Design review of a minibinder against TBCC_0

The site on the hymenopteran protein TBCC_0 posed a mixed chemical problem. Aliphatic and aromatic side chains lay among many acidic ones, spread over helices, strands and loops. A binder had to cover the nonpolar surface without taking charged groups out of water and leaving them unpaired.

The target sequence: MESSEVINSDSLPDRINKRDRERKTIIERRREEKQQLTVDNEQLGYFKDAFYASCSQIKSLLDSAPSTPSPSLPSLFDKVSKEVLTLKNYLSQSKIFLKVYDIRRAQETLQHLENEASELEMKLLPKKKFGFKNRRVIKKPSDTKTIDVTDGLKDLTLSEGIGNGTTRQNNDLTGKFNDSASTITGKTDQRLILDVENVNKNDVLLSDLTRCRVIIYGAPSTVHMVNIKQCTILIGPVSSSVFAHNCNQSTFAFACQQFRLHSSSDLSIYLHVTSRAIIEDCTKIRVAPYNWSYEHQESHFKLAGLDAKVNNWDSIDDFNWLSYEKQSPNWGIIKSEQRVKNWDL

The starting minibinder, 91 residues long: MRRKNMSVADIIAAAEQMEGDFKRLRRYKKRLDEVIAMDDPERKEKNLRFMLKRFNQYLQWVRDFPIGPGDDEVIERIEDLIEEAEEALAQ

Co-folded model of the target and the binder:
């Protein structure tokens, strides 16, 4: 009574299949249009939140000026000027996705802040002004003739959601490690060594290095490398993760559990990774097995808890590359004969 | 709270990171739609399984390194991608 046979549909006409493909194409086009509209609204939302929160920050600085001691006022107005310039650059870079109305509103708001800053600076620091920008006393109009130029600011709420957690994921990771990390920052043309007492079980930050050689003995907990150019960096076994951002024209050697690399190019990485190595927005990444050895390194591997027998150095996950069938063009293997064999310490 | 004293540069960098997440989500959705449209069932299945690996890696990344309130929407969209890929695998 009950049949176990599966109905075979292989006899469907080819004409039905063609019509299905045409319908799927139409549906895909409509999805793409909806997605693009959603993306544009999201970018506009992020811009408005960041721009007007920045305006509020500048306004807060200006509101503090009357209560600021006179010796500190030049520094305060210098900071305001720099923050305004940063915000102007942000508006300029964002014009590609803004509508004319939004650009005009942002420019008007920024002009109002600049005018307020100039007036306060002249009032509080008159010695600096030689009539460069005369401030005419405008006859106060009656209450019905004045257009409220701050009306757009009145309707804008400061974003309560933009500041949350942001410093942790910004390209500036220095805030996370200021209290306890061993830090090397802002160095050029130097050879730098961190030894075990400042490394073991600590977070290490390397930032803003150019043409440096950095040698790190021991077993750090994490390593962050930010804004590295033309460096050679040798690191002992890292018990957790290595994070790298905006690194260029450099050679690294390290061992870790996880490796994550972002916005980087032209790197040679001698890698030991027991879990995963992930790259995104990277090009010209070359890898080889970790081959730096130094006295006590075996004990540092034990301290870090890294399995010396497991090394996924040649299995890089590229987040820009979503095709199973081809390896990403953004990374490759250093040929055996081209590898560094002796590290110049 | 410390976010009341953020510089303009810090505020802008936060917005740019969130924009980066949505740019990645668009790229992933576009590729998923391309894979779902494949004619070859074996090729389609292999690519779907590969994309699920990527989506789960990304989901874990967002959970390990939160930015703020927008993370919930990013997580929801990654989970939607995962569900869509799993549905395609089940046919």
């Amino acid at each position: 009574m009950e049949s176990s046979e599966v109905i075979n549909s292989d006899s469907l006409p080819d004409r039905i299949n063609k019509r299905d493909r045409e319908r799927k194409t139409i549906i895909e086009r409509r999805r793409e249009e909806k997605q693009q509209l959603t993306v544009d609204n999201e970018q506009l939302g992020y811009f408005k939140d960041a721009f007007y929160a920045s305006c509020s920050q500048i306004k807060s600085l200006l509101d503090s000026a009357p209560s600021t001691p006179s010796p500190s006022l030049p520094s305060l107005f210098d900071k305001v000027s720099k923050e305004v310039l940063t915000l102007k650059n942000y508006l300029s870079q964002s014009k590609i996705f803004l509508k004319v109305y939004d650009i005009r509103r942002a420019q008007e708001t920024l002009q109002h802040l600049e005018n307020e800053a100039s007036e306060l600076e002249m009032k509080l620091l008159p010695k600096k002004k030689f009539g460069f920008k005369n401030r005419r006393v405008i006859k106060k109009p009656s209450d019905t003739k004045t257009i409220d130029v701050t009306d757009g600011l009145k309707d804008l709420t400061l974003s309560e959601g933009i500041g949350n957690g942001t410093t942790r994921q910004n390209n500036d990771l220095t805030g996370k490690f200021n209290d306890s990390a061993s830090t090397i920052t802002g160095k050029t043309d130097q050879r730098l060594i961190l030894d075990v007492e400042n490394v073991n079980k600590n977070d290490v930050l390397l930032s803003d290095l150019t043409r440096c050689r950095v040698i790190i003995y021991g077993a750090p907990s994490t390593v962050h490398m930010v804004n590295i150019k033309q460096c050679t960096i040798l690191i002992g076994p890292v018990s957790s993760s290595v994070f790298a951002h905006n690194c260029n024209q450099s050679t690294f050697a390290f061992a870790c559990q996880q490796f994550r690399l972002h916005s980087s190019s032209d790197l040679s990485i001698y890698l030991h990774v027991t879990s995963r190595a992930i790259i995104e927005d990277c090009t010209k990444i070359r890898v080889a097995p970790y081959n730096w050895s130094y006295e006590h390194q075996e004990s540092h591997f034990k301290l870090a808890g890294l399995d010396a027998k497991v090394n996924n150095w040649d299995s890089i996950d590229d987040f820009n590359w979503l095709s199973y069938e081809k390896q990403s063009p953004n990374w490759g293997i250093i040929k055996s004969e081209q590898r560094v064999k002796n590290w110049d310490l | 709270m410390r976010r009341k004293n953020m510089s303009v540069a810090d505020i802008i960098a936060a917005a740019e990171q969130m924009e980066g997440d949505f740019k990645r989500l668009r790229r992933y959705k576009k590729r998923l739609d391309e894979v779902i449209a494949m004619d070859d069932p074996e090729r389609k299945e292999k690519n779907l399984r590969f994309m699920l690996k990527r989506f789960n890696q990304y989901l874990q990344w967002v959970r390990d390194f939160p930015i703020g309130p927008g993370d919930d929407e990013v997580i929801e969209r990654i989970e939607d991608l995962i569900e869509e890929a799993e549905e395609a695998l089940a046919q």

All structures and binding effects described here were computed rather than measured, and may not hold in reality. Each mutant was made from, and compared with, the working design, meaning the best design up to that point. All mutations were in the binder.

1. With phenylalanine 50 to tryptophan and glycine 68 to arginine, the binder was predicted to bind worse. The larger ring covered the same target residues as before, Leu322, Ser323 and Tyr324, while position 68 still had no lasting partner. The binder shifted, and its Asn47 lost a hydrogen bond to the backbone of target Tyr324. Extra bulk may have disturbed the fit, but neither mutation was tested alone.

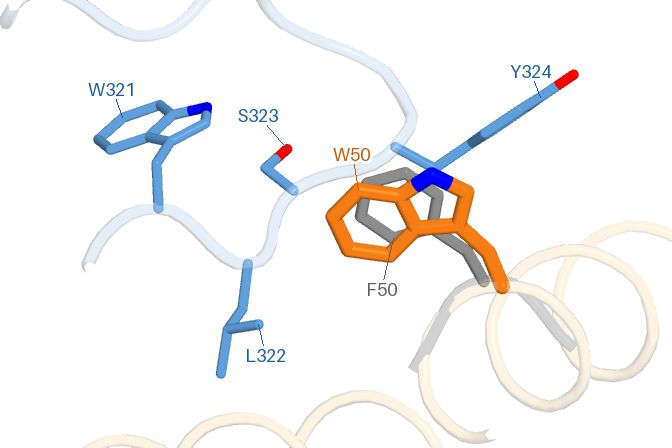
Phenylalanine 50 to tryptophan beside target Leu322, Ser323 and Tyr324, with the old binder laid onto the new pose, the old side chain gray, the new one orange and target residues blue. Dashes in these pictures mark polar contacts in a single prediction; the description keeps to bonds found in a majority of the models.

2. Methionine 6 to glutamine, with proline 69 to glutamine, left predicted binding about the same. Binder Met6 had only grazed target Gln57, whereas Gln6 hydrogen-bonded to it through the backbone. Position 69 made no steady contact, and in the shifted pose the binder's own Gln57 slipped off target Phe319, perhaps offsetting the new bond.

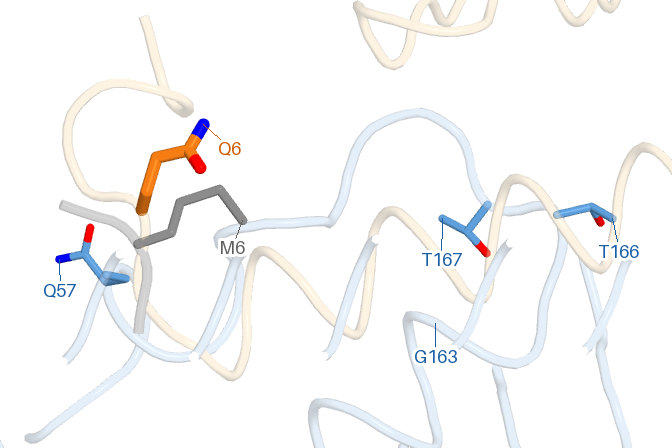
Methionine 6 to glutamine, with target Gln57, Gly163, Thr166 and Thr167.

3. The modelled interface was essentially unchanged by alanine 13 to glycine. Neither residue engaged the target consistently, so removing the methyl group apparently cost little in this pose.

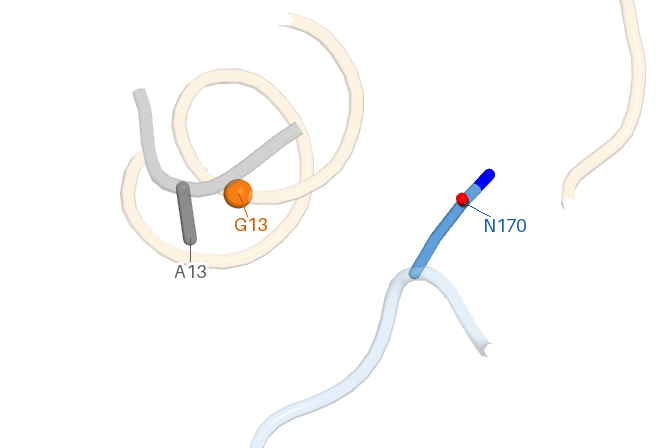
Alanine 13 to glycine, with target Asn170.

4. The mutant carrying aspartate 10 to threonine and phenylalanine 65 to tyrosine was predicted to bind about as tightly as before. Threonine removed a negative charge near target Asp172. Binder Tyr65 kept the contact with target Phe243 and reached Arg260, but lacked the old backbone hydrogen bond to target Arg168. Gains and losses may have cancelled, and the starting sequence remained the working design.

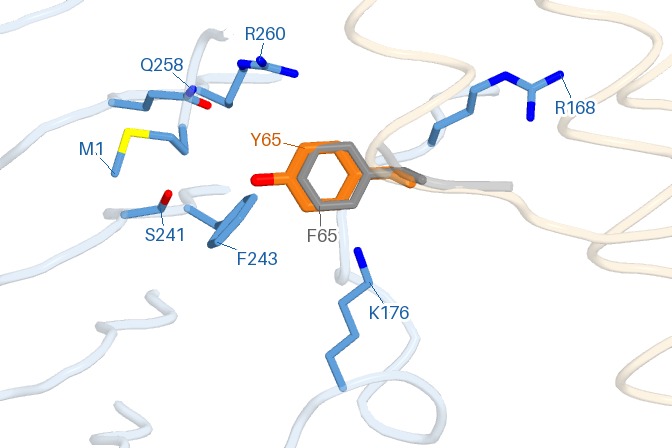
Phenylalanine 65 to tyrosine, overlaid in the new pose, with target Arg168, Phe243 and Arg260.

5. Changing tyrosine 58 to lysine gave a mutant predicted to bind more tightly. The tyrosine, on the binder's third helix, had merely brushed target Phe319. Lysine lay against that ring and formed a salt bridge with target Glu280, probably suiting the spot because it combines a hydrocarbon stem with a charged tip. That apparently outweighed the nearby positive charge of target Arg260 and a hydrogen bond lost by binder Asn47. Lys58 was carried forward.

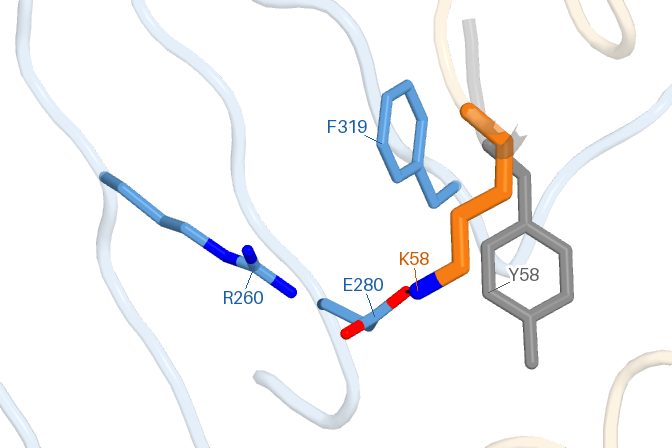
Tyrosine 58 to lysine among target Arg260, Glu280 and Phe319.

6. After alanine 9 to leucine and phenylalanine 65 to tyrosine, the modelled interface probably deteriorated. Binder Leu9 rested on target Thr86, which alanine had hardly reached. Binder Tyr65 hydrogen-bonded to target Arg260, but both it and binder Trp61 left target Phe243. Uncovering that ring may have cost more than the new contacts returned, and the pair was not kept.

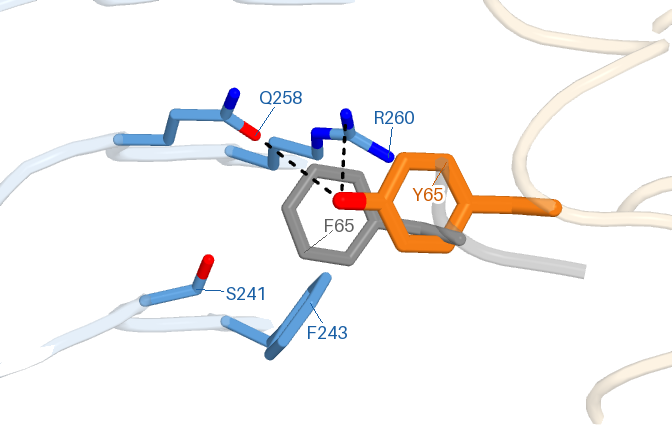
Phenylalanine 65 to tyrosine, with target Ser241, Phe243, Gln258 and Arg260.

7. Alanine 9 to leucine, paired with glutamine 17 to serine, produced a mutant predicted to bind better. Here the leucine reached beyond target Thr86 to Leu205 and His224, bridging a helix and the strands. Binder Gln17 had skimmed target His245, whereas the Ser17 backbone hydrogen-bonded to target His262. In the shifted pose, binder Asp10, Ala13 and Glu16 met target His224, Phe243 and His245 respectively, although some contact with target Tyr46 was lost. The smaller serine may have let the first helix settle against the strands. Both mutations entered the working design.

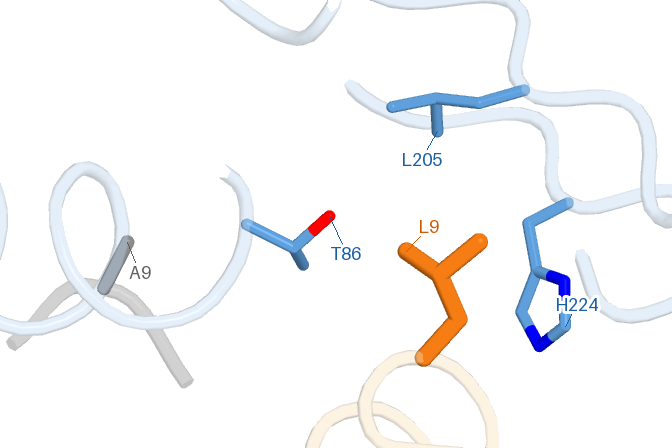
Alanine 9 to leucine, overlaid in the new pose, with target Thr86, Leu205 and His224.

8. With leucine 9 to asparagine and arginine 54 to threonine, the binder was predicted to bind far more weakly. Polar Asn9 let go of target Leu205 and His224, and binder Asp10, Ala13 and Glu16 lost their strand contacts too. Binder Thr54 still touched target Phe319 and Leu322 but could not replace arginine's salt bridge to target Asp317. Either loss could have driven the result.

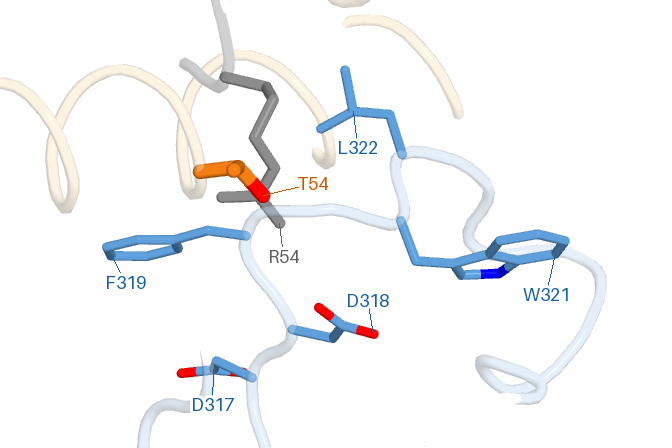
Arginine 54 to threonine, with target Asp317, Phe319 and Leu322.

9. Valine 8 to asparagine, together with phenylalanine 22 to tyrosine, made the modelled interface deteriorate sharply. The valine had nestled among target Ser54, Ile58, Glu83, Thr86 and Leu87, and the phenylalanine had leaned on target Glu42. Neither replacement held a steady contact, and the binder adopted a different pose. An amide was plausibly a poor match for valine's partly nonpolar pocket, though the tyrosine may also have contributed.

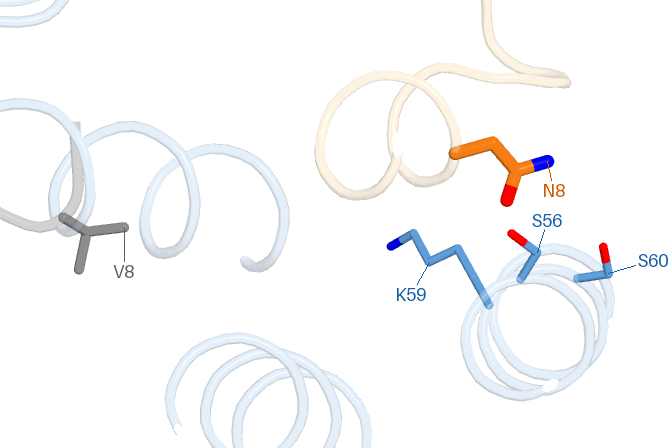
Valine 8 to asparagine, overlaid in the new pose, with target Ser56, Lys59 and Ser60.

10. The mutant with valine 8 to methionine and arginine 26 to glutamate was predicted to bind much worse. Methionine stayed against target Ser54, Thr86 and Leu87 but lost Ile58 and the backbone hydrogen bond to Glu83, suggesting that shape mattered as well as hydrophobicity. Binder Glu26 gave up arginine's contact with target Gln35 and reversed the charge, so the cause could not be isolated.

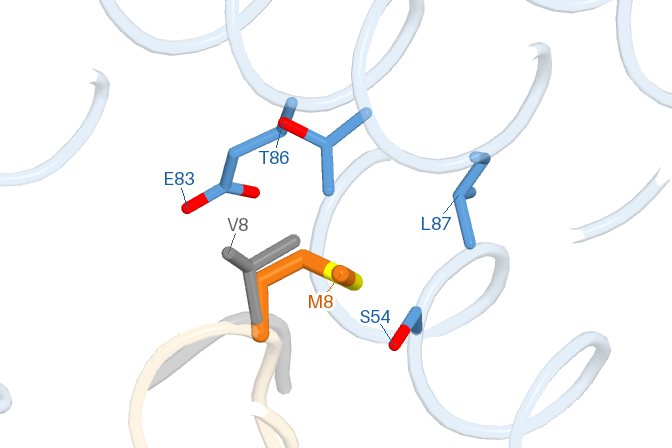
Valine 8 to methionine, overlaid in the new pose, with target Ser54, Glu83, Thr86 and Leu87.

11. Combining phenylalanine 22 to isoleucine with glycine 70 to leucine greatly weakened predicted binding. Binder position 22 lost target Glu42, and position 70 lost its backbone hydrogen bond to target Asp49. As the pose shifted, binder Val8 also parted from target Ser54 and Ile58, so the disturbance spread well beyond the mutated residues.

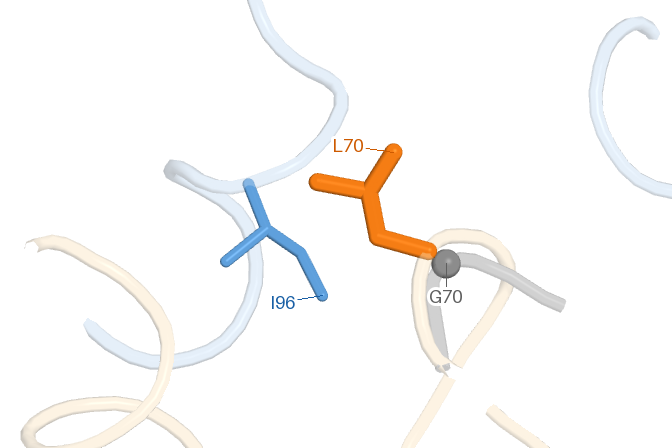
Glycine 70 to leucine, overlaid in the new pose, with target Ile96.

12. Leucine 9 to alanine and lysine 58 to tyrosine restored two starting residues, and the mutant was predicted to bind far worse. Alanine fell short of target Leu205 and His224, and tyrosine could not form the salt bridge with target Glu280. Binder Ser17 was still present, yet Asp10, Ala13 and Glu16 lost their strand contacts, as in mutant 8. This suggested that they depended on the leucine.

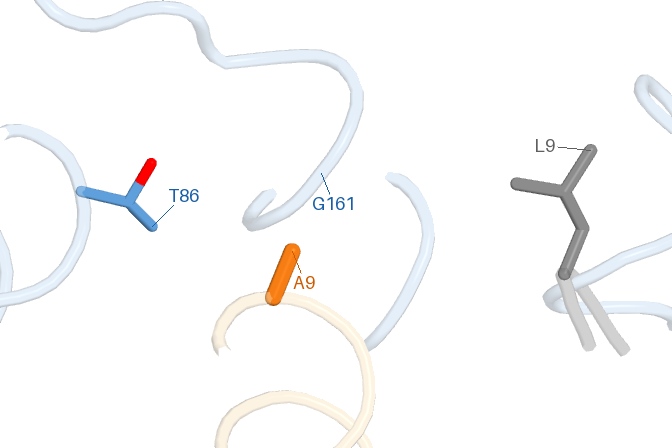
Leucine 9 to alanine, overlaid in the new pose, with target Thr86 and Gly161.

13. On its own, glycine 70 to leucine made little difference to predicted binding and was not kept. The leucine preserved the backbone hydrogen bond to target Asp49 and added contact with target Gly45 and Tyr46, to no evident benefit. The decline in mutant 11 therefore probably came from binder Ile22, alone or in combination with the leucine.

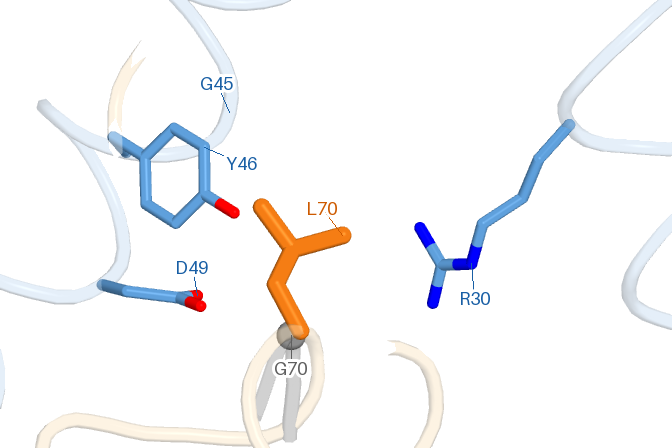
Glycine 70 to leucine, overlaid in the new pose, with target Gly45, Tyr46 and Asp49.

14. With methionine 18 to arginine and glutamate 19 to glutamine, the modelled interface improved. Arginine lay against target Tyr46 as methionine had, though without its backbone hydrogen bond. Glutamine settled on target Gln43, which glutamate had scarcely touched. These modest contact changes explained little, but the added positive charge and the removed negative one may have suited a surface bearing target Glu42 and Asp49. Both mutations were kept.

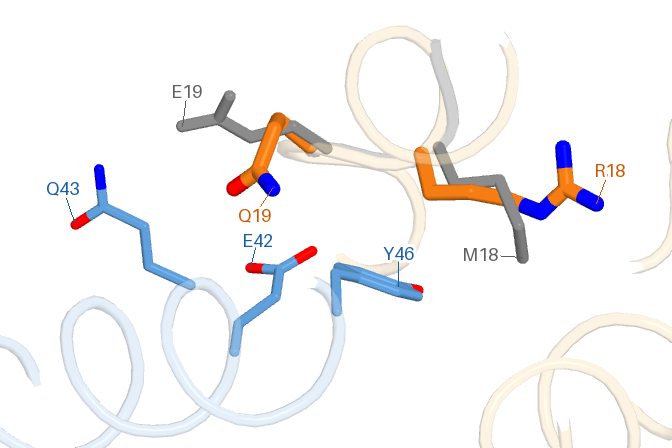
Methionine 18 to arginine and glutamate 19 to glutamine, with target Glu42, Gln43 and Tyr46.

Mutant 14 was the best design overall and was predicted to bind far better than the start, with a confidently modelled interface. It carried Leu9, Ser17, Arg18, Gln19 and Lys58.

Its sequence: MRRKNMSVLDIIAAAESRQGDFKRLRRYKKRLDEVIAMDDPERKEKNLRFMLKRFNQKLQWVRDFPIGPGDDEVIERIEDLIEEAEEALAQ

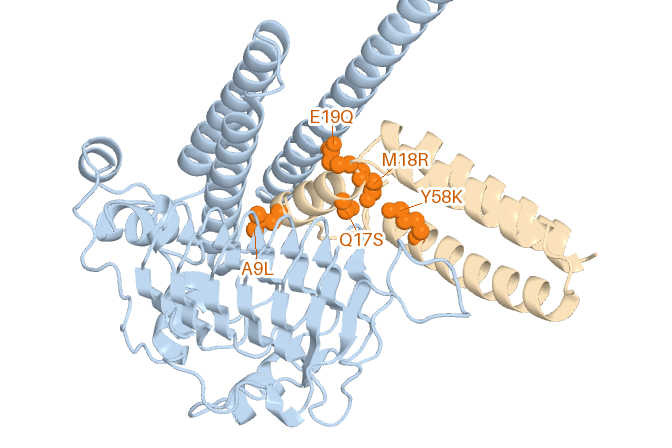
The final complex, with the target pale blue, the binder pale orange and side chains that differ from the start as orange spheres.

The predictions favored a binder with a nonpolar face on its first helix: compact Val8 between the target's helices, supported by Ile11 and Ile12, and a longer Leu9 reaching the strands. That leucine helped alongside a small serine at binder position 17, but not alongside Tyr65. The binder's aromatic Trp61 and Phe65 covered target Phe243, while its Phe50 lay along target Leu322 to Tyr324.

Around these contacts, the models favored long, positive side chains facing the target's acids. Binder Lys58, paired with target Glu280, was the only gain traced to a single mutation. Binder Arg24, Arg43 and Arg54 likewise met target Glu280, Glu325 and Asp317, and binder Arg18 with Gln19 was favored as a pair. The predictions argued against polar or longer residues at binder position 8, small or polar ones at 9, replacing Phe22, and removing the positive charge at 54 or 58, although each of these warnings rested on double mutants.